# Binding an exposed hydrophobic tail: a minibinder for a DUF5655 domain

An extended protein tail poses a mixed chemical problem. Its backbone needs hydrogen-bond partners, its nonpolar side chains need cover, and its charged groups need either water or a countercharge. The target here, a DUF5655 domain-containing protein from Planctomycetota, ends in such a segment, with two glutamates followed by alternating leucines and valines. Every structure and binding effect described below was computed, and none was measured.

Target sequence: MDSNWKQSFVEKLNRAQSQWTSKFTEVMESQVSETFEDIRRFVQDNGFAASTPLREDSRRSFKFELAENAYLLMIFRSVGVGEFEVRSESFVPGRDAKLAKMRCRLVDVDEAWARDQFQAALDAFVAHLADETAGAPEVNEELVLV

Starting 78-residue minibinder: GPPLVFLVLFRGEFYYLIVRDGKFSLISVEELKKFPGIYSSYKEMAREARYNPALRKFGREFIKNNYKKIVKELRKLQ

Computed backbone of the complex, before any changes:
């Protein structure tokens, strides 16, 4: 009796967790990835390469490259029920790497939100390329646990 | 014991960091995709490590304690 309840509870819990992973995937594909594709077309016309180097059930990556040795990488990663983390890494050779992250709610995500995120990150990347960030606190990590 | 698998990012490329008995190895995610069965297994193990707090803490500590060695090996793969 007790073990039957425990087995049933675990099954229900696993289903609920899968449903939240599916919700994350749906929101990322329908709102964020579609917005990325619009921005990809624009930036590719302006000298950037853009890609999605990793697609997994609980994570999406979006990468913008200039000249193969400078990049902006954004990682959207599911971190809780209805929540995800946006981590960005901006790397420019010879300059301090820039890392940022924030916690976000799935309910706040739409096309406008996604566009704002990509535009803000690209603006920061261009500023980093222009070396306008002298004096900012530094974390220079080449290797990141995802 | 069984290996632990962590997904890491190095210079814009993704790798699996495989930890076993205090030692590690590295493989590019793109290279591993050539072997779908192994890729699927490592993908699930890395997913578990990402969402399990104890495994995530272990991974952070392992990378901290072995940082120079891991970066040295990754540079060889570039």
């Amino acid at each position: 009796m007790d073990s039957n309840w425990k087995q049933s509870f675990v099954e229900k819990l696993n289903r609920a967790q899968s449903q939240w992973t599916s919700k994350f995937t749906e929101v990322m594909e329908s709102q964020v990835s579609e917005t990325f594709e619009d921005i990809r077309r624009f930036v590719q016309d302006n000298g950037f390469a853009a890609s999605t180097p990793l697609r997994e059930d609980s994570r999406r990556s979006f990468k913008f490259e200039l000249a193969e040795n400078a990049y902006l990488l954004m990682i959207f990663r599911s971190v809780g029920v209805g929540e995800f983390e946006v981590r960005s890494e901006s790397f420019v050779p010879g300059r301090d790497a820039k890392l940022a992250k924030m916690r976000c709610r799935l309910v706040d995500v739409d096309e406008a939100w996604a566009r704002d995120q990509f535009q803000a990150a690209l603006d920061a990347f261009v500023a980093h390329l222009a070396d306008e960030t002298a004096g900012a606190p530094e974390v220079n990590e080449e290797l990141v646990l995802v | 014991g069984p290996p632990l698998v962590f997904l890491v990012l190095f210079r814009g490329e993704f790798y699996y960091l495989i930890v076993r008995d205090g030692k590690f190895s590295l493989i590019s995610v793109e290279e591993l995709k050539k072997f779908p069965g192994i890729y699927s297994s490592y993908k699930e193990m890395a997913r578990e490590a990402r969402y399990n707090p104890a495994l995530r803490k272990f991974g952070r500590e392992f990378i901290k304690n072995n940082y120079k060695k891991i970066v040295k090996e990754l540079r060889k793969l570039q």

In the starting model, L7 and L9 of the binder's first strand paired through their backbones with target V146 and V144. Side chains from that strand and from helix 3 covered target L143 and L145, while binder R11 and R75 formed salt bridges with target E142.

Each round applied edits to the parent sequence, meaning the best design up to that point. Residues belong to the binder unless marked as the target's.

## The strands and helix 3 around the tail

Round 1 made F10->Y + I63->L. F10 had rested against target E142 and L143, and I63 against target L143 and L145. The pair was predicted to be tolerated, with no real gain, and was not kept. Both positions retained their leucine contacts, although the pose shifted and neither Y10 nor R75 kept its interaction with target E142. These conservative replacements probably covered the tail about equally well.

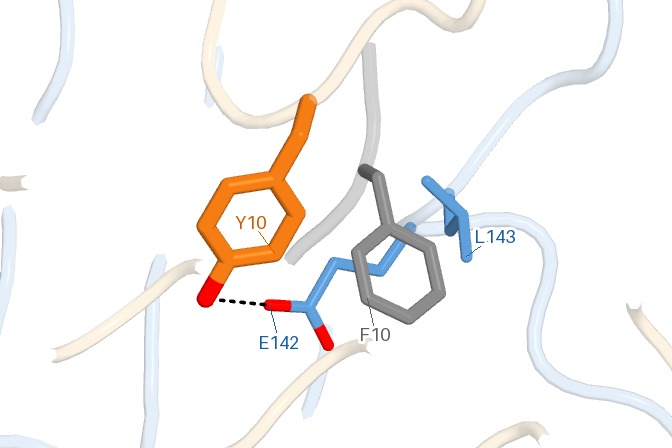
F10->Y beside target E142 and L143, with the old side chain in gray, the new one in orange and target residues in blue. These views use one predicted model apiece and draw its polar contacts as dashes; the text follows the consensus of the predictions, so the two can differ.

Round 2 combined L9->W + R47->H. L9 had hydrogen-bonded to the backbone of target V144, while R47, in helix 2, had no lasting partner. Predicted binding was essentially unchanged, and the parent sequence stayed. In a shifted pose, W9 kept the backbone bond and added packing on target V144. Strand pairing uses main-chain atoms, which may explain why it survived so large a replacement.

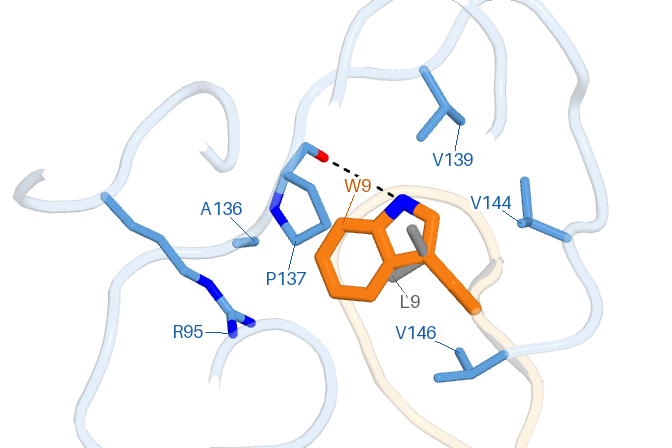
L9->W near target V139, V144 and V146, with the old binder laid onto the new pose.

In round 3, L7->F + L74->W enlarged two leucines. L7 had both paired with and leaned on target V146, and L74, in helix 3, had grazed target L143. The variant underperformed in silico. It yielded no reliable pose, so crowding of the tail by the two rings is only a possible explanation.

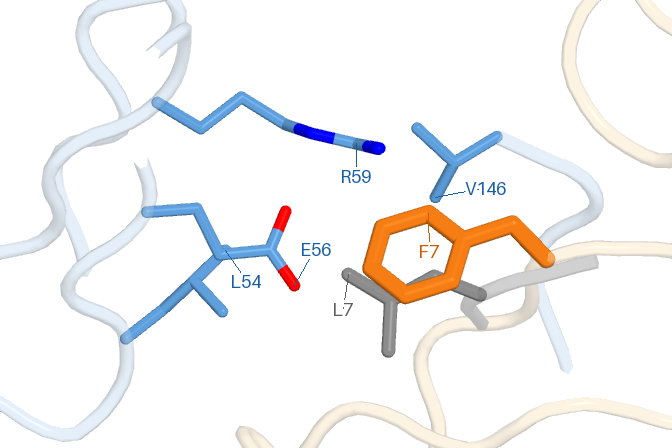
L7->F with target L54, E56, R59 and V146.

Round 4 tested E13->Q + F14->S + R56->L. In strand 2, E13 had no stable contact and F14 lay against target V146. R56, in helix 3, covered target L145 and hydrogen-bonded to the backbone of target V146. The combination was predicted to be severely damaging. The complex could not be modelled with confidence, but removing both an aromatic ring and a hydrogen-bond donor plausibly left the tail's tip unsupported.

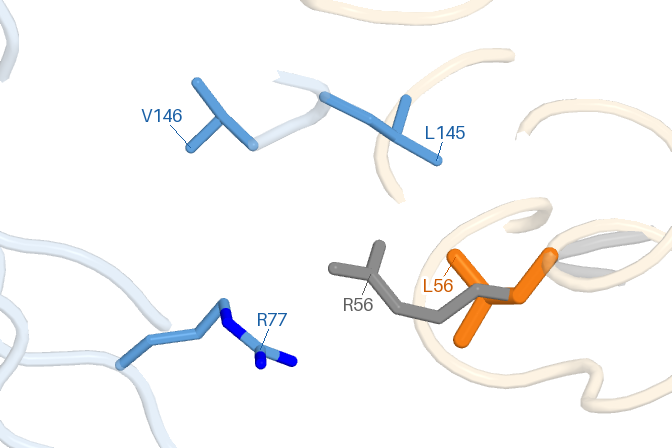
R56->L near target R77, L145 and V146, with the variant laid onto the earlier design's pose.

Round 5 brought V8->F + F14->L, where V8 had touched both target L143 and L145 and F14 had touched target V146. This design was expected to be a weaker binder, and its placement was uncertain. A ring may be too bulky between the tail's leucines, or leucine too small to replace F14, and the round did not separate the two.

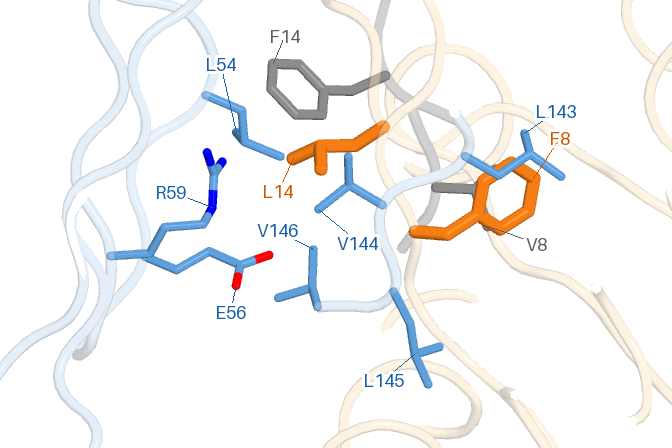
V8->F + F14->L with target L54, E56, R59 and L143 through V146.

Round 6 applied Y51->S + I70->G + V71->H. Y51, in helix 2, had no consistent contact, whereas I70 and V71 lay against target L143. The edits were predicted to destabilize the complex, leaving the starting design as the parent sequence. No trustworthy pose emerged. Glycine tends to weaken helices and histidine is more polar than valine, so the cover over that leucine probably suffered.

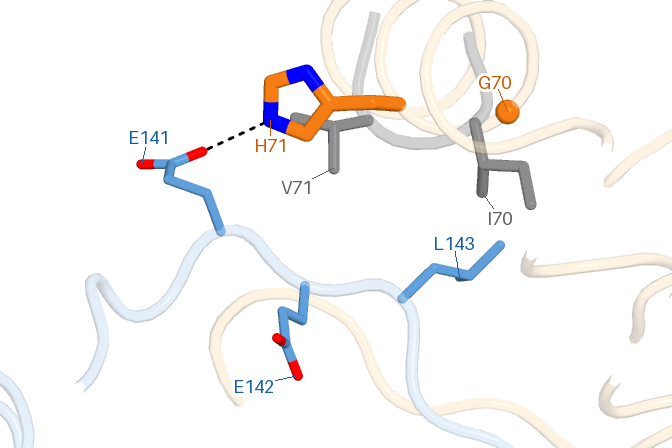
I70->G + V71->H beside target E141, E142 and L143.

## Helix 2, the hairpin and their neighbours

Round 7 introduced F10->N + R47->E, replacing the ring that lay on target E142 and L143 and an arginine without a steady partner. The pair was predicted to be advantageous and became the parent sequence.

The pose shifted. N10 hydrogen-bonded to the backbone of target E142, and E47 gained a hydrogen bond to target S58 and a salt bridge with target R59, despite lying near the acidic target E56. The hairpin formed by strands 1 and 2 also reached the target's sheet: the G12 backbone bonded to target Y71, E13 paired with target K63, and F14 met target I75. At the tail, R11 lost its salt bridge, Y67 its hydrogen bond and V71 its packing. Engaging the folded domain probably outweighed those losses, though neither edit can be credited alone.

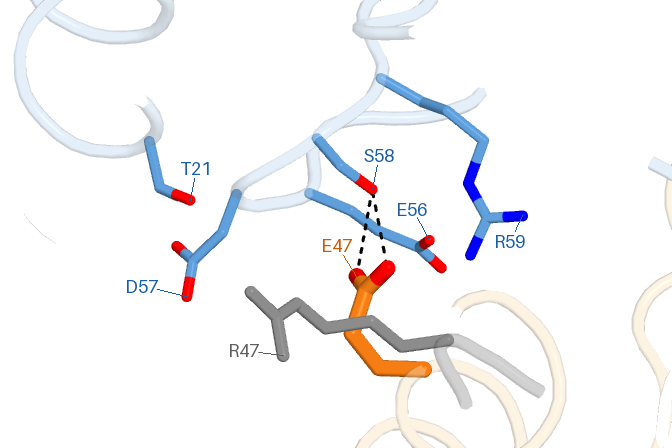
R47->E with target T21, E56, D57, S58 and R59.

Round 8 made L7->M + R11->M + K43->S. L7 now nestled against target L54, R59 and V146, R11 skimmed target Y71 and E142, and K43 of helix 2 lay along target E56. A much weaker binder was expected from these edits. M7 held only target V146, S43 had no stable contact, L9 left target L73, and E47 lost its bond to target S58. The binder appeared to have loosened its hold on the folded domain.

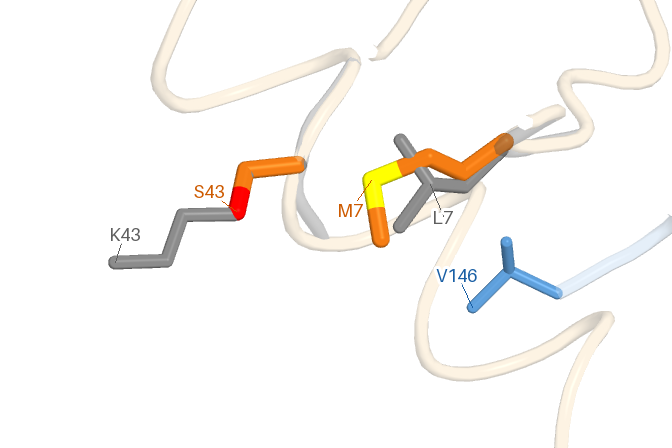
L7->M + K43->S with target V146, the old binder laid onto the new pose.

Round 9 used L7->M + Y67->H, repeating the strand edit alongside a change to a helix 3 tyrosine that covered target L143. This was expected to hurt. Yet M7 kept the leucine's partners, and H67 retained its packing while adding a bond to the backbone of target E141. The contacts did not explain the decline.

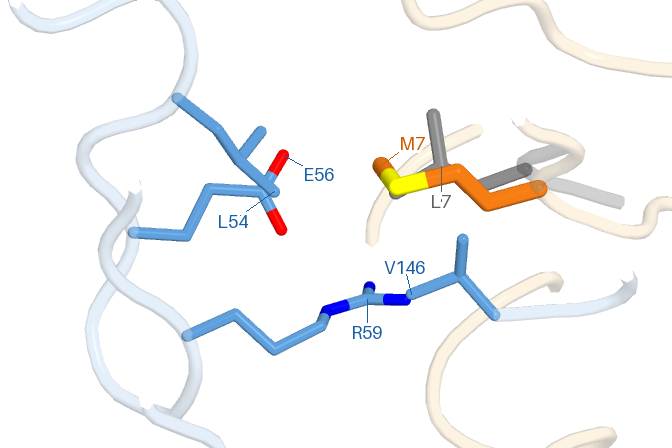
L7->M among target L54, E56, R59 and V146.

In round 10, E47->S + Y67->F altered the glutamate that engaged target S58 and R59 and the tyrosine on target L143. The variant underperformed badly in silico. F67 still covered that leucine and also touched target E141, but S47 had no persistent partner. The likelier cause was therefore the serine, which lacks glutamate's reach and charge.

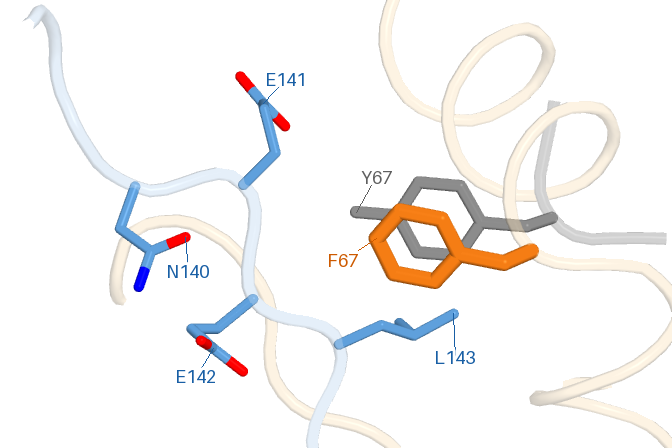
Y67->F beside target N140, E141, E142 and L143.

Round 11 paired E13->Q + G59->F. E13 had formed a salt bridge with target K63, and G59, in helix 3, had scarcely reached target L145. The edits were predicted to be tolerated but brought no advantage, and were not carried forward. Q13 only brushed the lysine, while F59 took up contact with target L145 as V8 lost it. Gains and losses may have cancelled, or each may have been small.

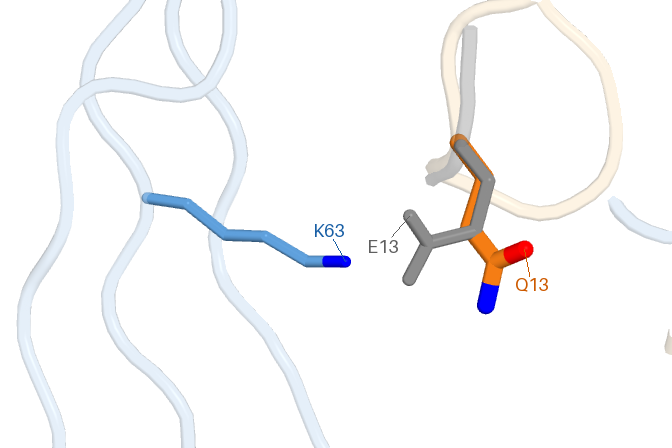
E13->Q beside target K63.

Round 12 made R11->H + E30->F at two marginal contacts, R11 near target Y71 and E142 and E30 of helix 1 near target P53. It was predicted to destabilize the complex greatly. Neither new side chain found a firm partner. Elsewhere, G12 lost a backbone bond to target K63, F14 left target S61, and K43 left target E56. The damage may have been indirect, through the seating of the hairpin and helix 2.

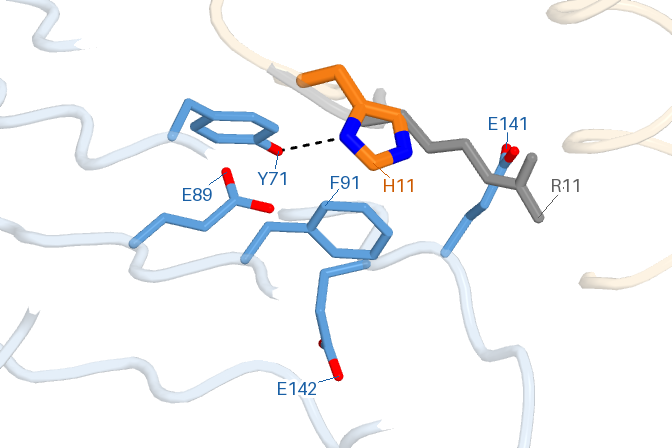
R11->H with target Y71, E89, F91, E141 and E142.

## Helix 2 and the target's charged loop

Round 13 tried E47->R + Y51->E. E47 had bonded to target S58 and R59, and Y51 had lightly touched target T21 and S58. The result was predicted to be highly damaging. Neither replacement kept a stable contact. The restored arginine would plausibly be repelled by target R59, and a glutamate at position 51 did not appear to stand in for the one removed.

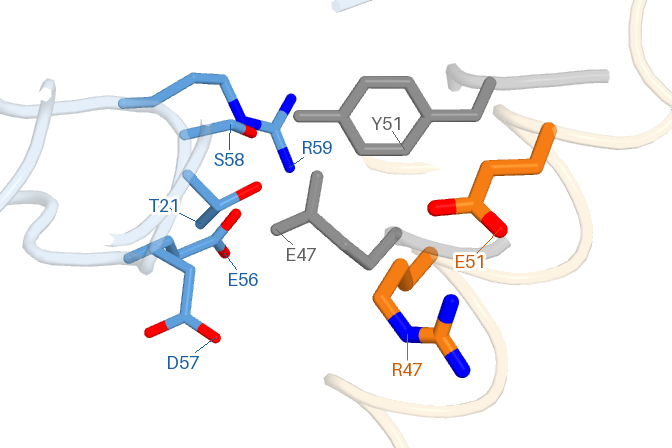
E47->R + Y51->E with target T21 and E56 through R59.

In round 14, E13->T + E47->N neutralized the acids paired with target K63 and R59. This variant was expected to be a far weaker binder. N47 still hydrogen-bonded to target S58, but both salt bridges were gone. Since losing the charge of E13 had been tolerated in round 11, albeit with different edits, suspicion fell mainly on the shorter, neutral residue at position 47.

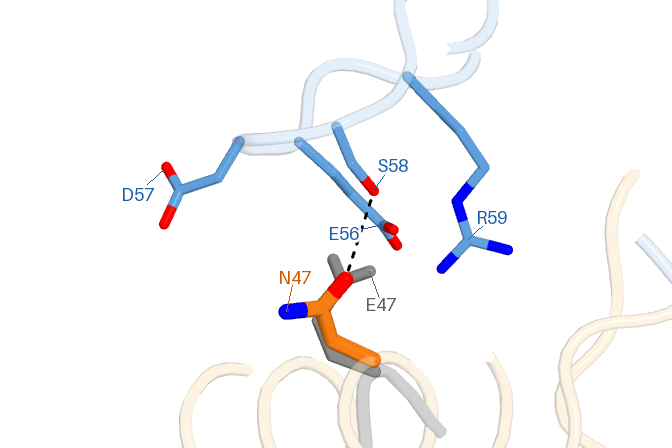
E47->N beside target E56, D57, S58 and R59.

Round 15 applied E47->G + Y51->I, again changing the partner of target S58 and R59 and the tyrosine near target T21. In silico, it underperformed by a wide margin, and the round 7 design remained the parent sequence. Neither new residue held the target. Glycine offers no side chain to the loop and may also have loosened helix 2.

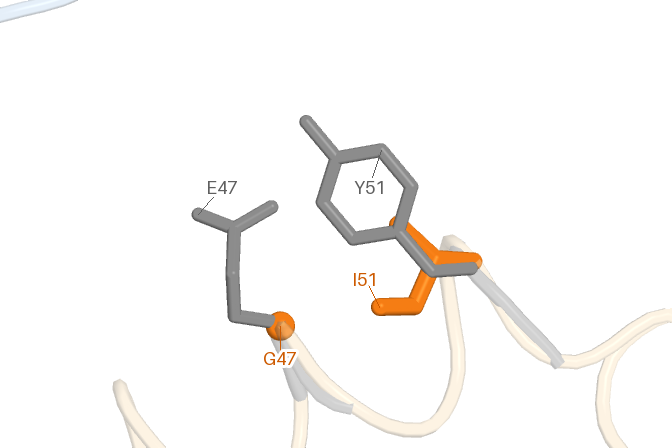
E47->G + Y51->I with the old binder laid onto the new pose and no target residue close enough to draw.

Round 16 combined R50->E + Y67->R. R50, in helix 2, had bonded to the backbone of target S78 while lying against the like-charged target R59 and R77. Y67 had covered target L143. The edits were predicted to stabilize the complex, and both entered the parent sequence.

E50 formed salt bridges with both target arginines, and R67 maintained the leucine contact. E47 gave up its own bridge to target R59 but bonded to the backbone of target D57, close to that residue's negative charge, while the A46 backbone bonded to target R59. Turning repulsion into attraction at position 50 was the most plausible source of the gain, although that edit was not tested alone.

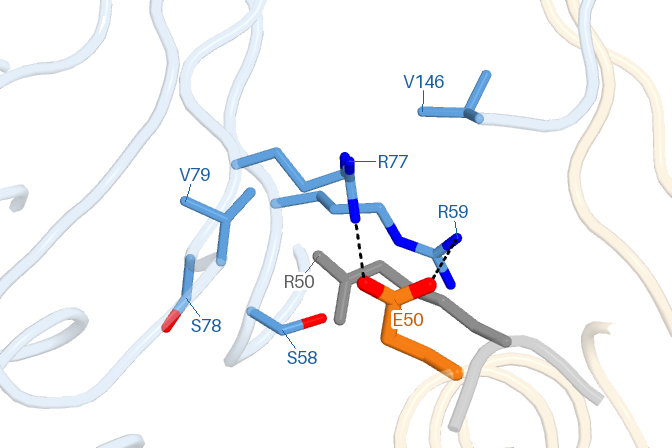
R50->E with target S58, R59, R77 and S78.

Round 17 made E47->R + E50->R, returning both positions to their starting residues. E47 had fitted against target E56, D57 and S58, and E50 had bridged target R59 and R77. The reversal was expected to hurt severely. The pose moved, leaving R47 unpartnered and R50 on target V146, while L7 lost target L54 and R59 and L9 lost target L73. With N10 still present, this supported the inference that the acids on helix 2 helped seat the binder on the folded domain.

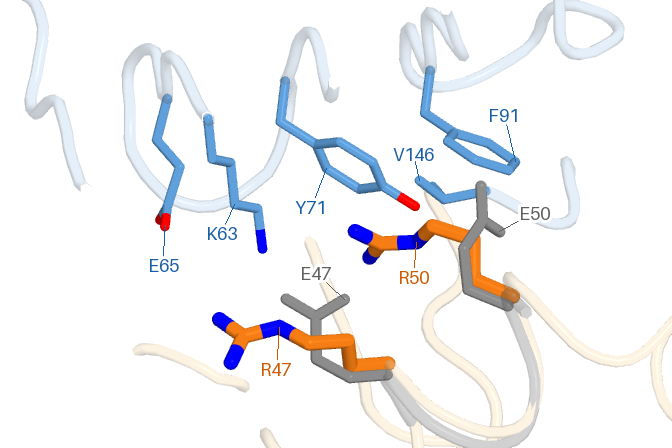
E47->R + E50->R with target K63, E65, Y71, F91 and V146, the old binder laid onto the new pose.

## The hairpin turn and the cover over target L145

Round 18 tested R11->A + R56->N. In this parent sequence, R11 touched target V139 and formed a salt bridge with target E141. R56 held target L145 and the backbone of target V146, close to the like-charged target R59 and R77. The pair was predicted to be damaging and was dropped. Both replacements made only glancing contacts. Although E50 gained a bond to target S58, N10, Y16 and A46 lost bonds to target E141, E56 and R59, respectively. Any relief of repulsion apparently failed to repay those losses.

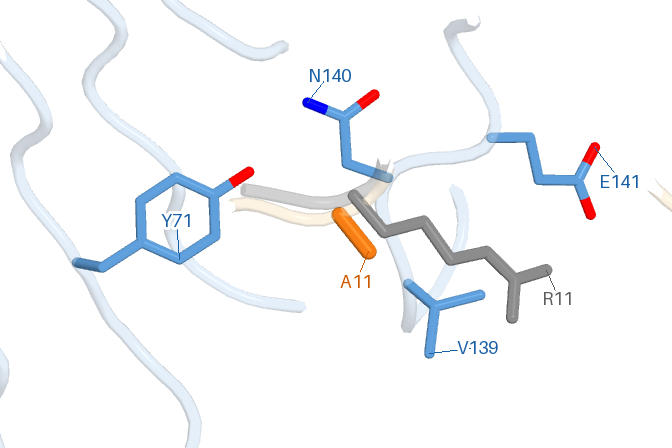
R11->A near target Y71, V139, N140 and E141.

Round 19 made F6->L + N52->S + G59->A. F6, in strand 1, had rested on target L145, G59 had just reached it, and the loop residue N52 had no regular partner. The variant outperformed the parent sequence in silico and replaced it. A59 now packed against target L145, while L6 only grazed it and R60 lost contact. S52 remained unengaged. Alanine may have supplied a close-fitting methyl group and steadied helix 3, but the contacts alone did not settle which edit mattered.

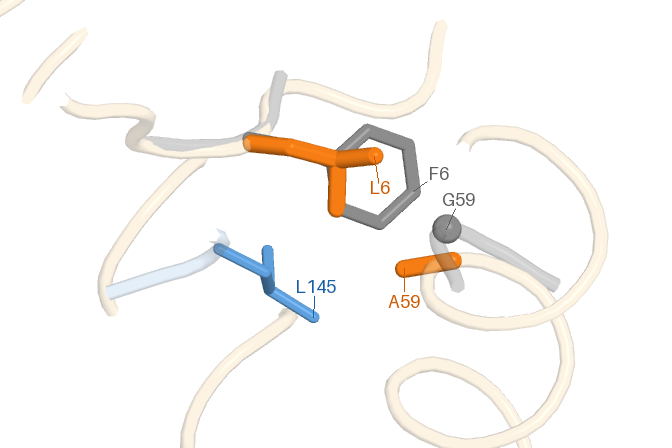
F6->L + G59->A around target L145.

## The whole interface

The round 19 design was the best overall and was expected to be a far stronger binder than the start, with a confidently modelled interface. It carried F6->L + F10->N + R47->E + R50->E + N52->S + G59->A + Y67->R.

Final sequence: GPPLVLLVLNRGEFYYLIVRDGKFSLISVEELKKFPGIYSSYKEMAEEAEYSPALRKFAREFIKNNRKKIVKELRKLQ

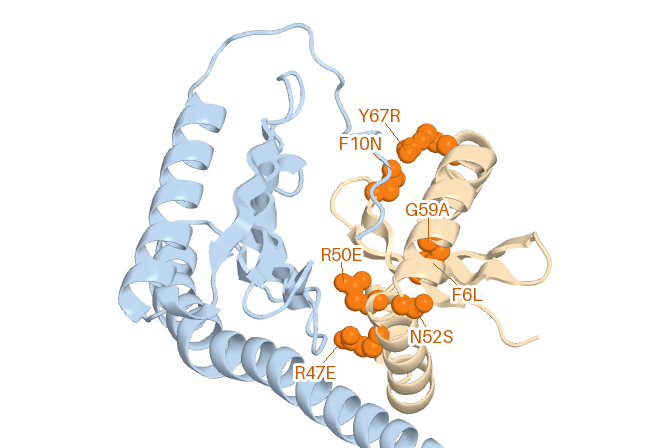
The final complex, with the target in pale blue, the binder in pale orange and side chains that differ from the start as orange spheres.

The predictions favored a binder that held the tail and the folded domain together. At the tail, that meant backbone pairing through L7 and L9, with aliphatic side chains at positions 8, 59, 63, 70 and 71 covering target L143 and L145. N10, R56 and R67 hydrogen-bonded to the tail's backbone, and R11 supplied a countercharge for target E141.

On the folded domain, the favored design placed L7, L9 and the aromatic F14 over target L54, L73 and I75, with G12 and E13 meeting target Y71 and K63. The clearest preference was for glutamates on helix 2, with E47 reaching the loop around target S58 and E50 pairing with target R59 and R77. Every variant that replaced E47 was predicted to be much weaker, though each carried a second edit.

The predictions disfavored arginines at positions 47 and 50, along with combinations that replaced L7, R11, F14 or R56 or stripped the nonpolar side chains from positions 70 and 71. Added aromatic bulk around the tail was at best tolerated. Because edits always came in groups, these preferences are firmer for each patch than for any single residue.